Q: What surface does the nanobody cover on this target, a DUF2147 domain-containing protein from Flavobacterium?

The target sequence, possibly one domain of the protein, is MNAKKIIISLGAVALMSFQTAAYDPNTLIGNWKGEGEPGISVEFYLAADGAYYGKLNDKTDKNYGKIVFKKIIYNPKEKNFSGTLIPADKDITLSVTVSFENNSRIKVIAKKFLITRVVYFSKTK

The starting nanobody is QVQLVESGGGLVQAGGSLRLSCAASGFTISNYIPAWYRQAPGKEREWVAAISSDGGYTRYADSVKGRFTISRDNAKNTVYLQMNSLKPEDTAVYYCNVIDDSNIFALEDYWGQGTQVTVSA

Predicted structure:
Amino acid sequence: MNAKKIIISLGAVALMSFQTAAYDPNTLIGNWKGEGEPGISVEFYLAADGAYYGKLNDKTDKNYGKIVFKKIIYNPKEKNFSGTLIPADKDITLSVTVSFENNSRIKVIAKKFLITRVVYFSKTK
Amino acid sequence: QVQLVESGGGLVQAGGSLRLSCAASGFTISNYIPAWYRQAPGKEREWVAAISSDGGYTRYADSVKGRFTISRDNAKNTVYLQMNSLKPEDTAVYYCNVIDDSNIFALEDYWGQGTQVTVSA
């Protein structure tokens, strides 16, 4: 929808909900915990190549420290990130999209063939 | 103890039909995403068909659309590939594969040993 200064009114029907708010992509940097799957913690960081990477960050996980999100690149037009997910114990690559729900929650969509999984993460500090 | 066993392969004339079965033991196949792959001599293994874990979606390679049908029978812990209108180009070893996608950070998958399909002209 084109920007809508439209017409405010009854609850600004045209106002619509939201938001494609423009979040600072560096808000991704830091520690995140998966909702609904205990023990999945990820730390995202920005690397010198300009891409974000995510490593597993639960010391009780046998895969602690393994980088599973790779080459996550922000697309300002789509206001999301795209890149790859490589499960820790497999040589399998999934495509992944990351988007902010708000400054403290992200939505991760991972795909390969008929695998489509949506996982939410909450920021933990 | 976890096994996938394919069966139903054989020799058939072009235009014929075969039904492949993939029986799972040591786990419950209804929790997995089954797929069929095939590998012809001298070629890379290629994907043929897949069915979602809930059975609601199927996908096919373009080369088999309209001729092949994947299905599952969860009570028998088995996945099927019905192959109709077979062509010599369908000659290959057919493999069953299943993927557990419940944790995308640590996927598990299993492969069968394969069953030969030979389509004569």

A: The site combines hydrophobic strand residues, such as V68, F69, L85, L94 and F121, with loops carrying both nonpolar and polar side chains, including D61, N63, K90 and L114. R117 adds a positive charge on a strand. All structures and binding effects here are computed, not measured. Numbering is sequential along each chain, with no antibody scheme. Replacements are always in the binder, and the residues they contact belong to the target.

Q: The first candidate has R to W at position 59 in CDR2 and D to Q at position 101 in CDR3. What happens?

A: The starting design has no reliable placement on the target, so neither old residue has known contacts. The candidate ranks lower. Its placement is also uncertain, leaving no structural explanation.

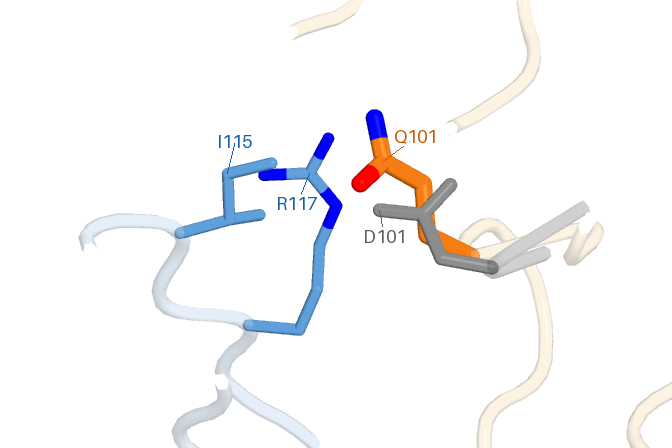
D to Q at position 101 is shown near target I115 and R117, with the old side chain gray, the new one orange and target residues blue. Throughout, dashed lines are the polar contacts of just the one model drawn; some don't hold up in repeat predictions, and the text doesn't count them.

Q: What about R to G at position 59 with L to R at position 107 in CDR3?

A: Again, the old contacts are unknown. The pair is predicted to be harmful, and no dependable binding arrangement emerges to show why. The starting design stays.

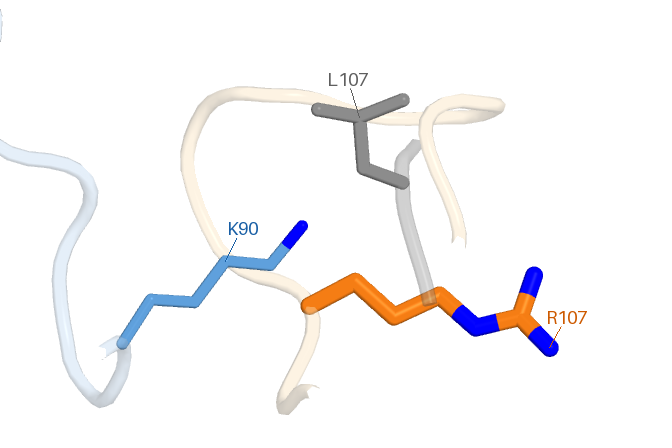
L to R at position 107 is shown near target K90, with the old binder overlaid on the new pose.

Q: In CDR3, what follows from I to V at position 104, A to Y at position 106 and L to I at position 107?

A: From the same uncertain start, this candidate ranks higher and becomes the best design so far. A defined interface appears. V104 lies against A110 and R117, and I107 against P87, I92 and L94. Y106 touches N63, A88 and D89 and hydrogen-bonds to D61 and N63. Tyrosine offers both a ring and a hydroxyl, which plausibly suits these mixed loops, but the three replacements share the credit.

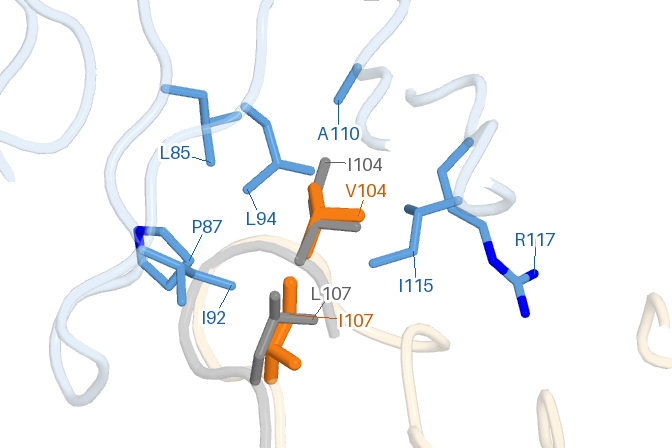
I to V at position 104 and L to I at position 107 are shown with target residues including P87, I92, L94, A110 and R117.

Q: Also in CDR3, how do I to F at position 99 and F to L at position 105 fare?

A: I99 only grazes I115. F105 nestles among I40, V68, F69, L85 and F121, with a hydrogen bond between its backbone and that of A88. The candidate ranks far lower and loses its defined placement. Leucine may underfill that hydrophobic pocket, though added bulk at 99 could also matter.

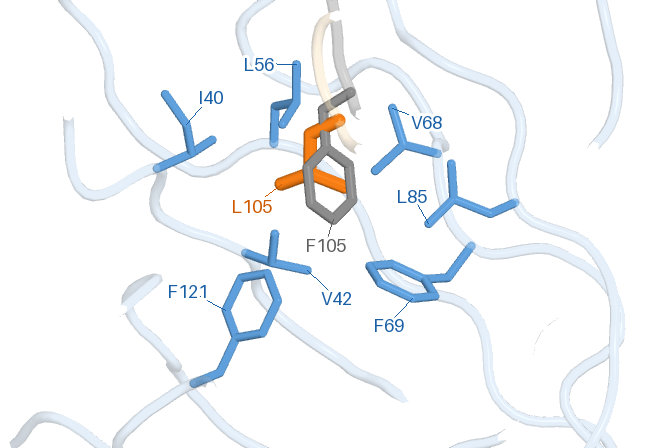
F to L at position 105 is shown with target residues including I40, V68, F69, L85 and F121.

Q: What of I to L at position 33 in CDR1, I to R at position 51 in CDR2 and I to V at position 99?

A: I33 rests on L114 and I115, while I51 brushes L114 and I99 brushes I115. The set is predicted to be helpful, and all three carry forward. None of the new residues keeps a consistent hold on the target. Binder V104 gains L94, and Y106 no longer lies against N63. These shifts do not clearly explain the gain.

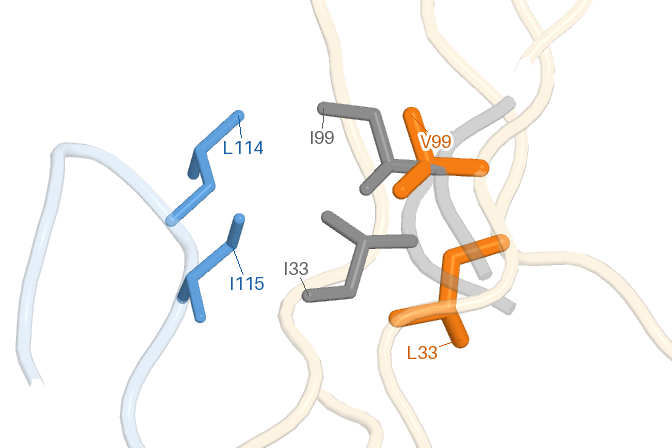
I to L at position 33 and I to V at position 99 are shown near target L114 and I115.

Q: Suppose N to D at position 103 in CDR3 comes with F to L at position 105?

A: N103 lightly touches I40, and F105 occupies its hydrophobic pocket. This ranks far below the best design so far, with no reliable placement. Two candidates with leucine at 105 now behave alike, suggesting that the ring matters, although neither isolates it.

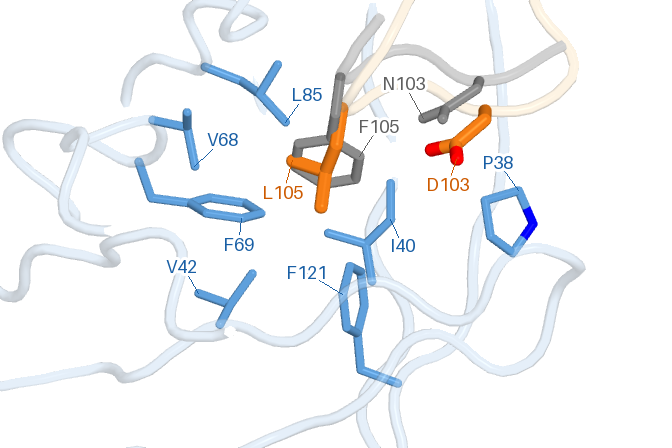
F to L at position 105 and N to D at position 103 are shown with target residues including P38, I40, F69 and F121.

Q: In CDR1, what about Y to K at position 32 and P to T at position 34?

A: Neither old residue consistently contacts the target. The candidate ranks higher, so both replacements stay. The new residues also lack stable contacts, but binder L33 now meets L114, A50 moves from L114 to F113, and S53 hydrogen-bonds to R117. The effect is probably indirect, perhaps because removing proline lets the loops settle differently.

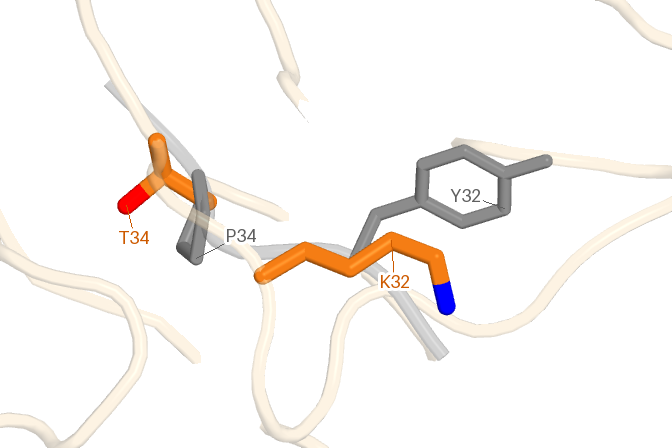
Y to K at position 32 and P to T at position 34 are shown, with no target residue close enough to draw.

Q: How about L to M at position 33, D to L at position 101 and I to K at position 107?

A: L33 contacts L114, and I107 contacts P87. D101 lies against I115 and holds R117 through a salt bridge and a backbone hydrogen bond. The combination is predicted to be very harmful, and the placement becomes uncertain. Leucine cannot pair with arginine's charge, and lysine brings charge to a nonpolar contact, so either could contribute.

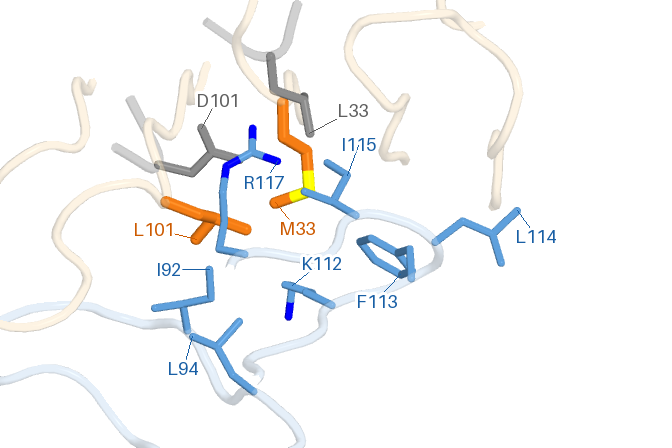
D to L at position 101 and L to M at position 33 are shown with target residues including L114, I115 and R117.

Q: And Y to D at position 106 with I to R at position 107?

A: Y106 touches I40 and A88 and hydrogen-bonds to D61 and N63, while I107 sits on P87. The result ranks far lower, without a trustworthy pose. Aspartate lacks the ring and might be repelled by D61 and D89, and arginine may suit P87 poorly.

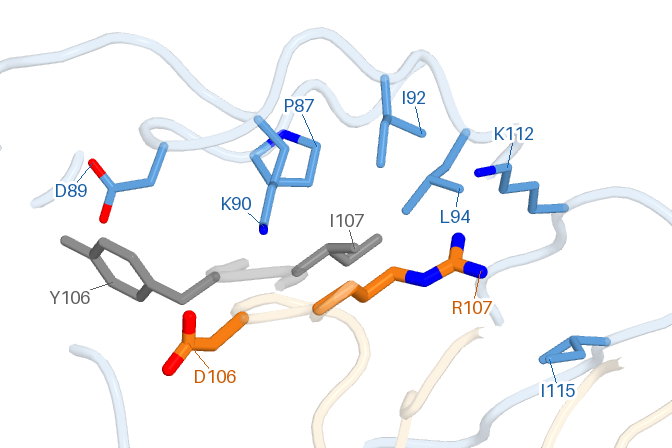
Y to D at position 106 and I to R at position 107 are shown with target residues including P87, D89, K90 and I92.

Q: What happens with A to P at position 50 and S to N at position 53, both in CDR2, plus Y to W at position 106?

A: A50 touches F113, S53 hydrogen-bonds to R117, and Y106 bonds to D61 and N63. Together the replacements are predicted to be strongly harmful. No clear arrangement survives. Tryptophan is larger and lacks tyrosine's hydroxyl, and proline could distort the backbone, but their effects cannot be separated.

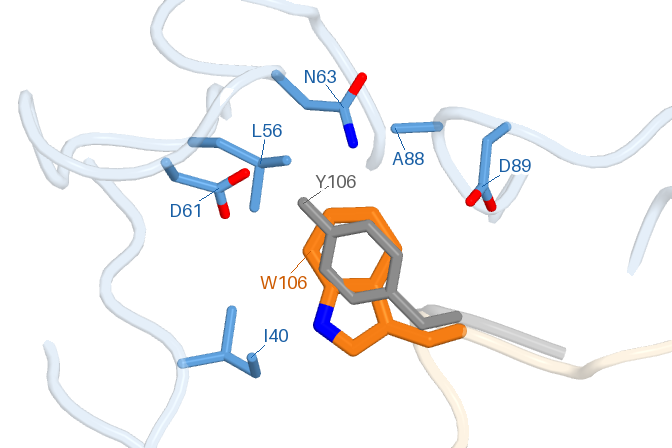
Y to W at position 106 is shown with target residues including I40, D61, N63 and A88.

Q: What if three starting residues return, through V to I at position 104, Y to A at position 106 and I to L at position 107?

A: V104 contacts L85, L94, A110 and R117, Y106 reaches D61 and N63, and I107 rests on P87. This ranks far lower. I104 keeps valine's partners and adds V119, while L107 touches I92 and forms a backbone hydrogen bond with K90. A106 has no lasting contact. Binder F105 trades V68 for V119, and S53 loses R117. The new contacts apparently cannot offset the losses.

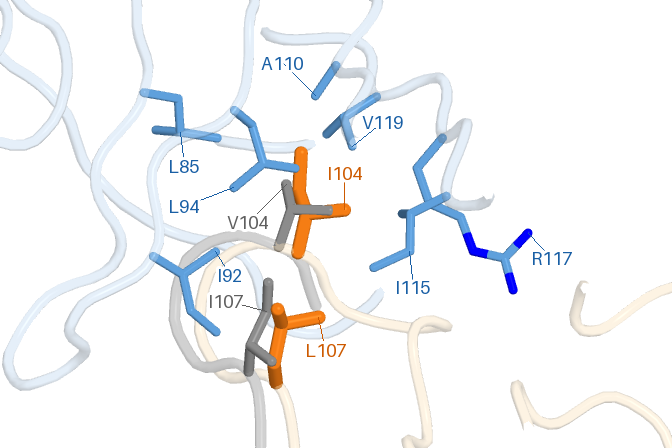
V to I at position 104 and I to L at position 107 are shown with target residues including L85, I92, L94 and V119.

Q: And just Y to A at position 106 and I to L at position 107?

A: The same tyrosine bonds and P87 contact are at stake. The candidate ranks lower, though less severely. A106 skims P87, and L107 touches P87 and I92, with a backbone bond to K90. Binder F105 again trades V68 for V119 and also loses its A88 bond, while S53 loses R117. Only position 104 differs from the previous candidate, so valine seems to fit better there than the larger isoleucine, at least in this setting.

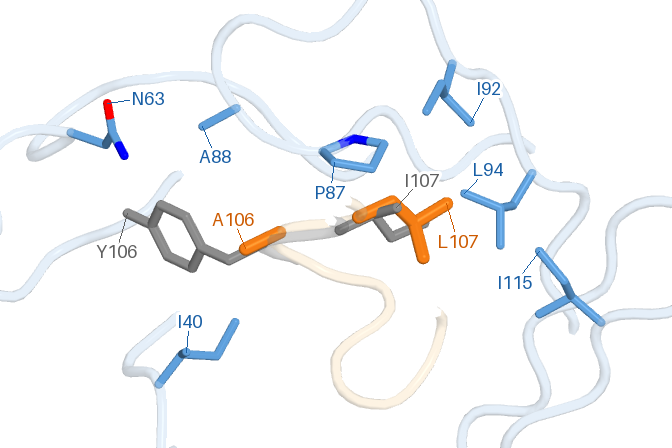
I to L at position 107 and Y to A at position 106 are shown with target residues including N63, P87, A88 and I92.

Q: How does L to F at position 33 do alongside I to Q at position 107?

A: The old side chains make nonpolar contacts with L114 and P87, respectively. Substantial harm is predicted, and the binder has no settled position. Phenylalanine may crowd its surroundings, or glutamine may be too polar for its patch.

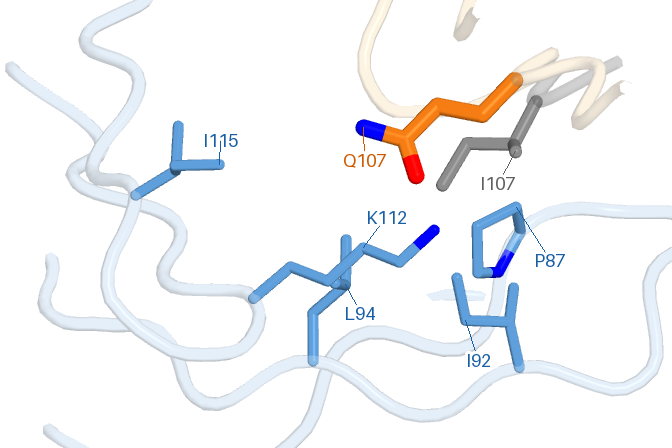
I to Q at position 107 is shown with target residues including P87, I92 and L94.

Q: Within CDR3, what about D to P at position 101, I to V at position 107 and E to I at position 108?

A: D101 pairs with R117, I107 touches P87, and E108 grazes K90. This candidate ranks much lower, with no dependable pose. Proline removes the acid and constrains the backbone, a plausible cause, though the other replacements may contribute.

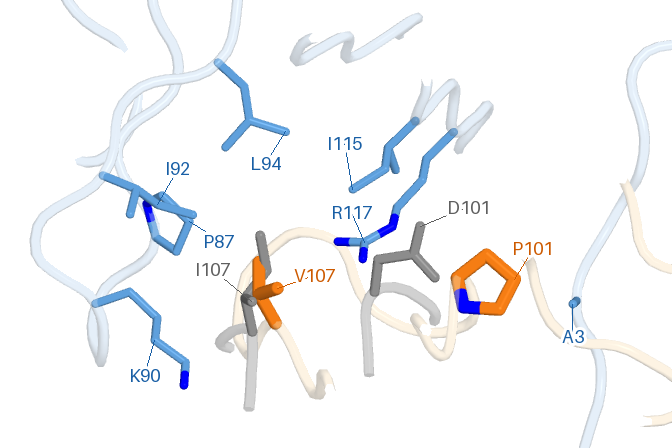
I to V at position 107 and D to P at position 101 are shown with target residues including P87, I115 and R117.

Q: What comes of Y to S at position 57 in CDR2 and E to T at position 108?

A: Y57 has only a glancing contact with L114, as E108 does with K90. The pair is predicted to be helpful and joins the best design so far. Both smaller residues keep those faint contacts, which leaves the gain unexplained.

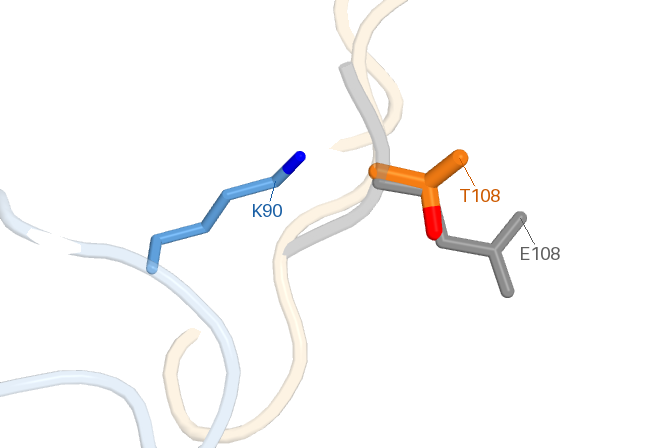
E to T at position 108 is shown near target K90.

Q: What about V to P at position 99 and F to Y at position 105?

A: V99 has no regular target partner, while F105 remains among I40, V68, F69, L85 and F121. The ranking is far lower, and the placement is unreliable. A hydroxyl could be costly to bury in that nonpolar pocket, and proline might reshape CDR3.

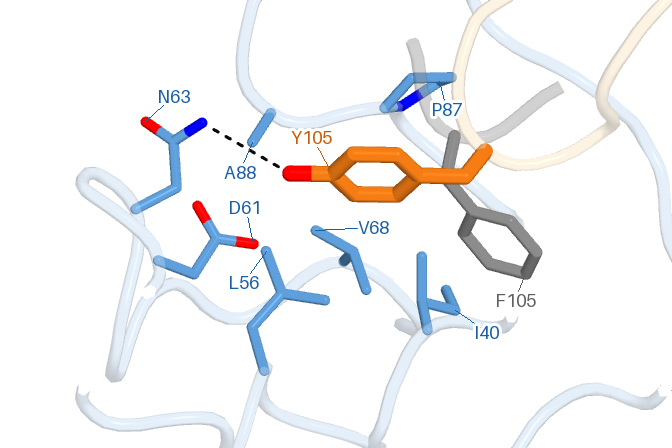
F to Y at position 105 is shown with target residues including I40, L56, D61, N63 and V68.

Q: How do Y to F at position 106 and D to S at position 109 in CDR3 compare?

A: Y106 touches I40, A88 and D89 and hydrogen-bonds to D61 and N63. D109 forms a salt bridge with K90. The candidate ranks lower. F106 lies against I40, L56, N63 and A88 without the hydrogen bonds, and S109 merely brushes K90. Binder I107 gains L94, but the lost polar interactions probably count for more.

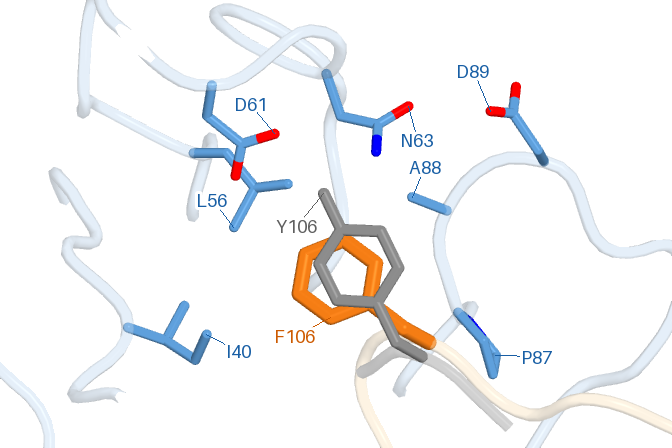
Y to F at position 106 is shown with target residues including I40, L56, D61, N63 and A88.

Q: And L to F at position 33, F to V at position 105 and Y to N at position 106?

A: L33 rests on L114, F105 fills the pocket, and Y106 bonds to D61 and N63. These replacements are predicted to be very harmful, leaving no credible pose. Removing both CDR3 rings likely takes away much of the interface, although position 33 may share the blame.

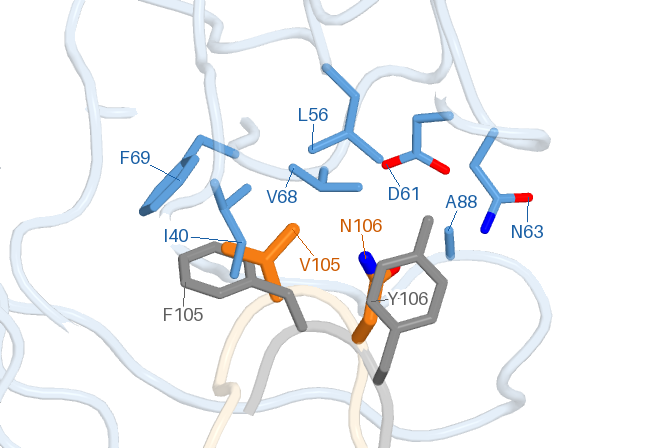
F to V at position 105 and Y to N at position 106 are shown with target residues including I40, D61, N63, V68 and F69.

Q: Which design is best overall?

A: The candidate that adds S57 and T108, keeping K32, L33, T34, R51, V99, V104, Y106 and I107. It ranks far higher than the start, and its predicted interface is moderately confident.

Its sequence is QVQLVESGGGLVQAGGSLRLSCAASGFTISNKLTAWYRQAPGKEREWVAARSSDGGSTRYADSVKGRFTISRDNAKNTVYLQMNSLKPEDTAVYYCNVVDDSNVFYITDYWGQGTQVTVSA

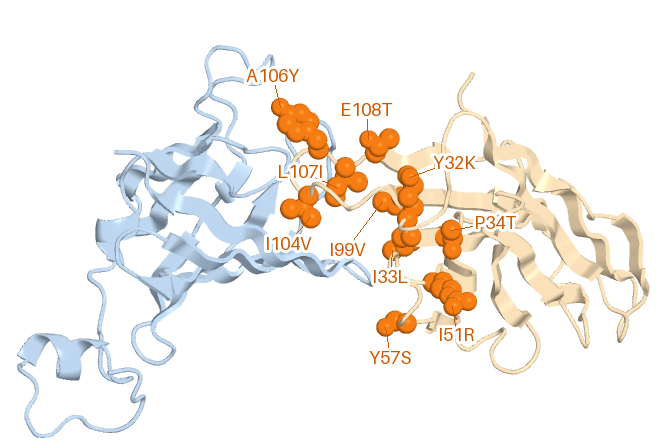
The whole final complex is shown with the target pale blue, the binder pale orange and side chains that differ from the start as orange spheres.

Q: What does this target want from a binder?

A: The predictions favor an interface carried by CDR3. Phenylalanine at 105 fills the hydrophobic pocket, and tyrosine at 106 supplies a ring and hydrogen bonds to D61 and N63. Compact valine at 104 meets L85, L94 and A110, and isoleucine at 107 covers P87. Aspartates at 101 and 109 pair with R117 and K90. Outside CDR3, binder L33, W47, A50 and R59 cover target F113 and L114, while S53 bonds to R117.

The predictions disfavor shrinking or adding polarity at 105, replacing the tyrosine at 106, putting charged or polar residues at 107, and removing either aspartate. New prolines and phenylalanine at 33 also appear only in much lower-ranked candidates. Since replacements always come in groups, each individual preference remains an inference.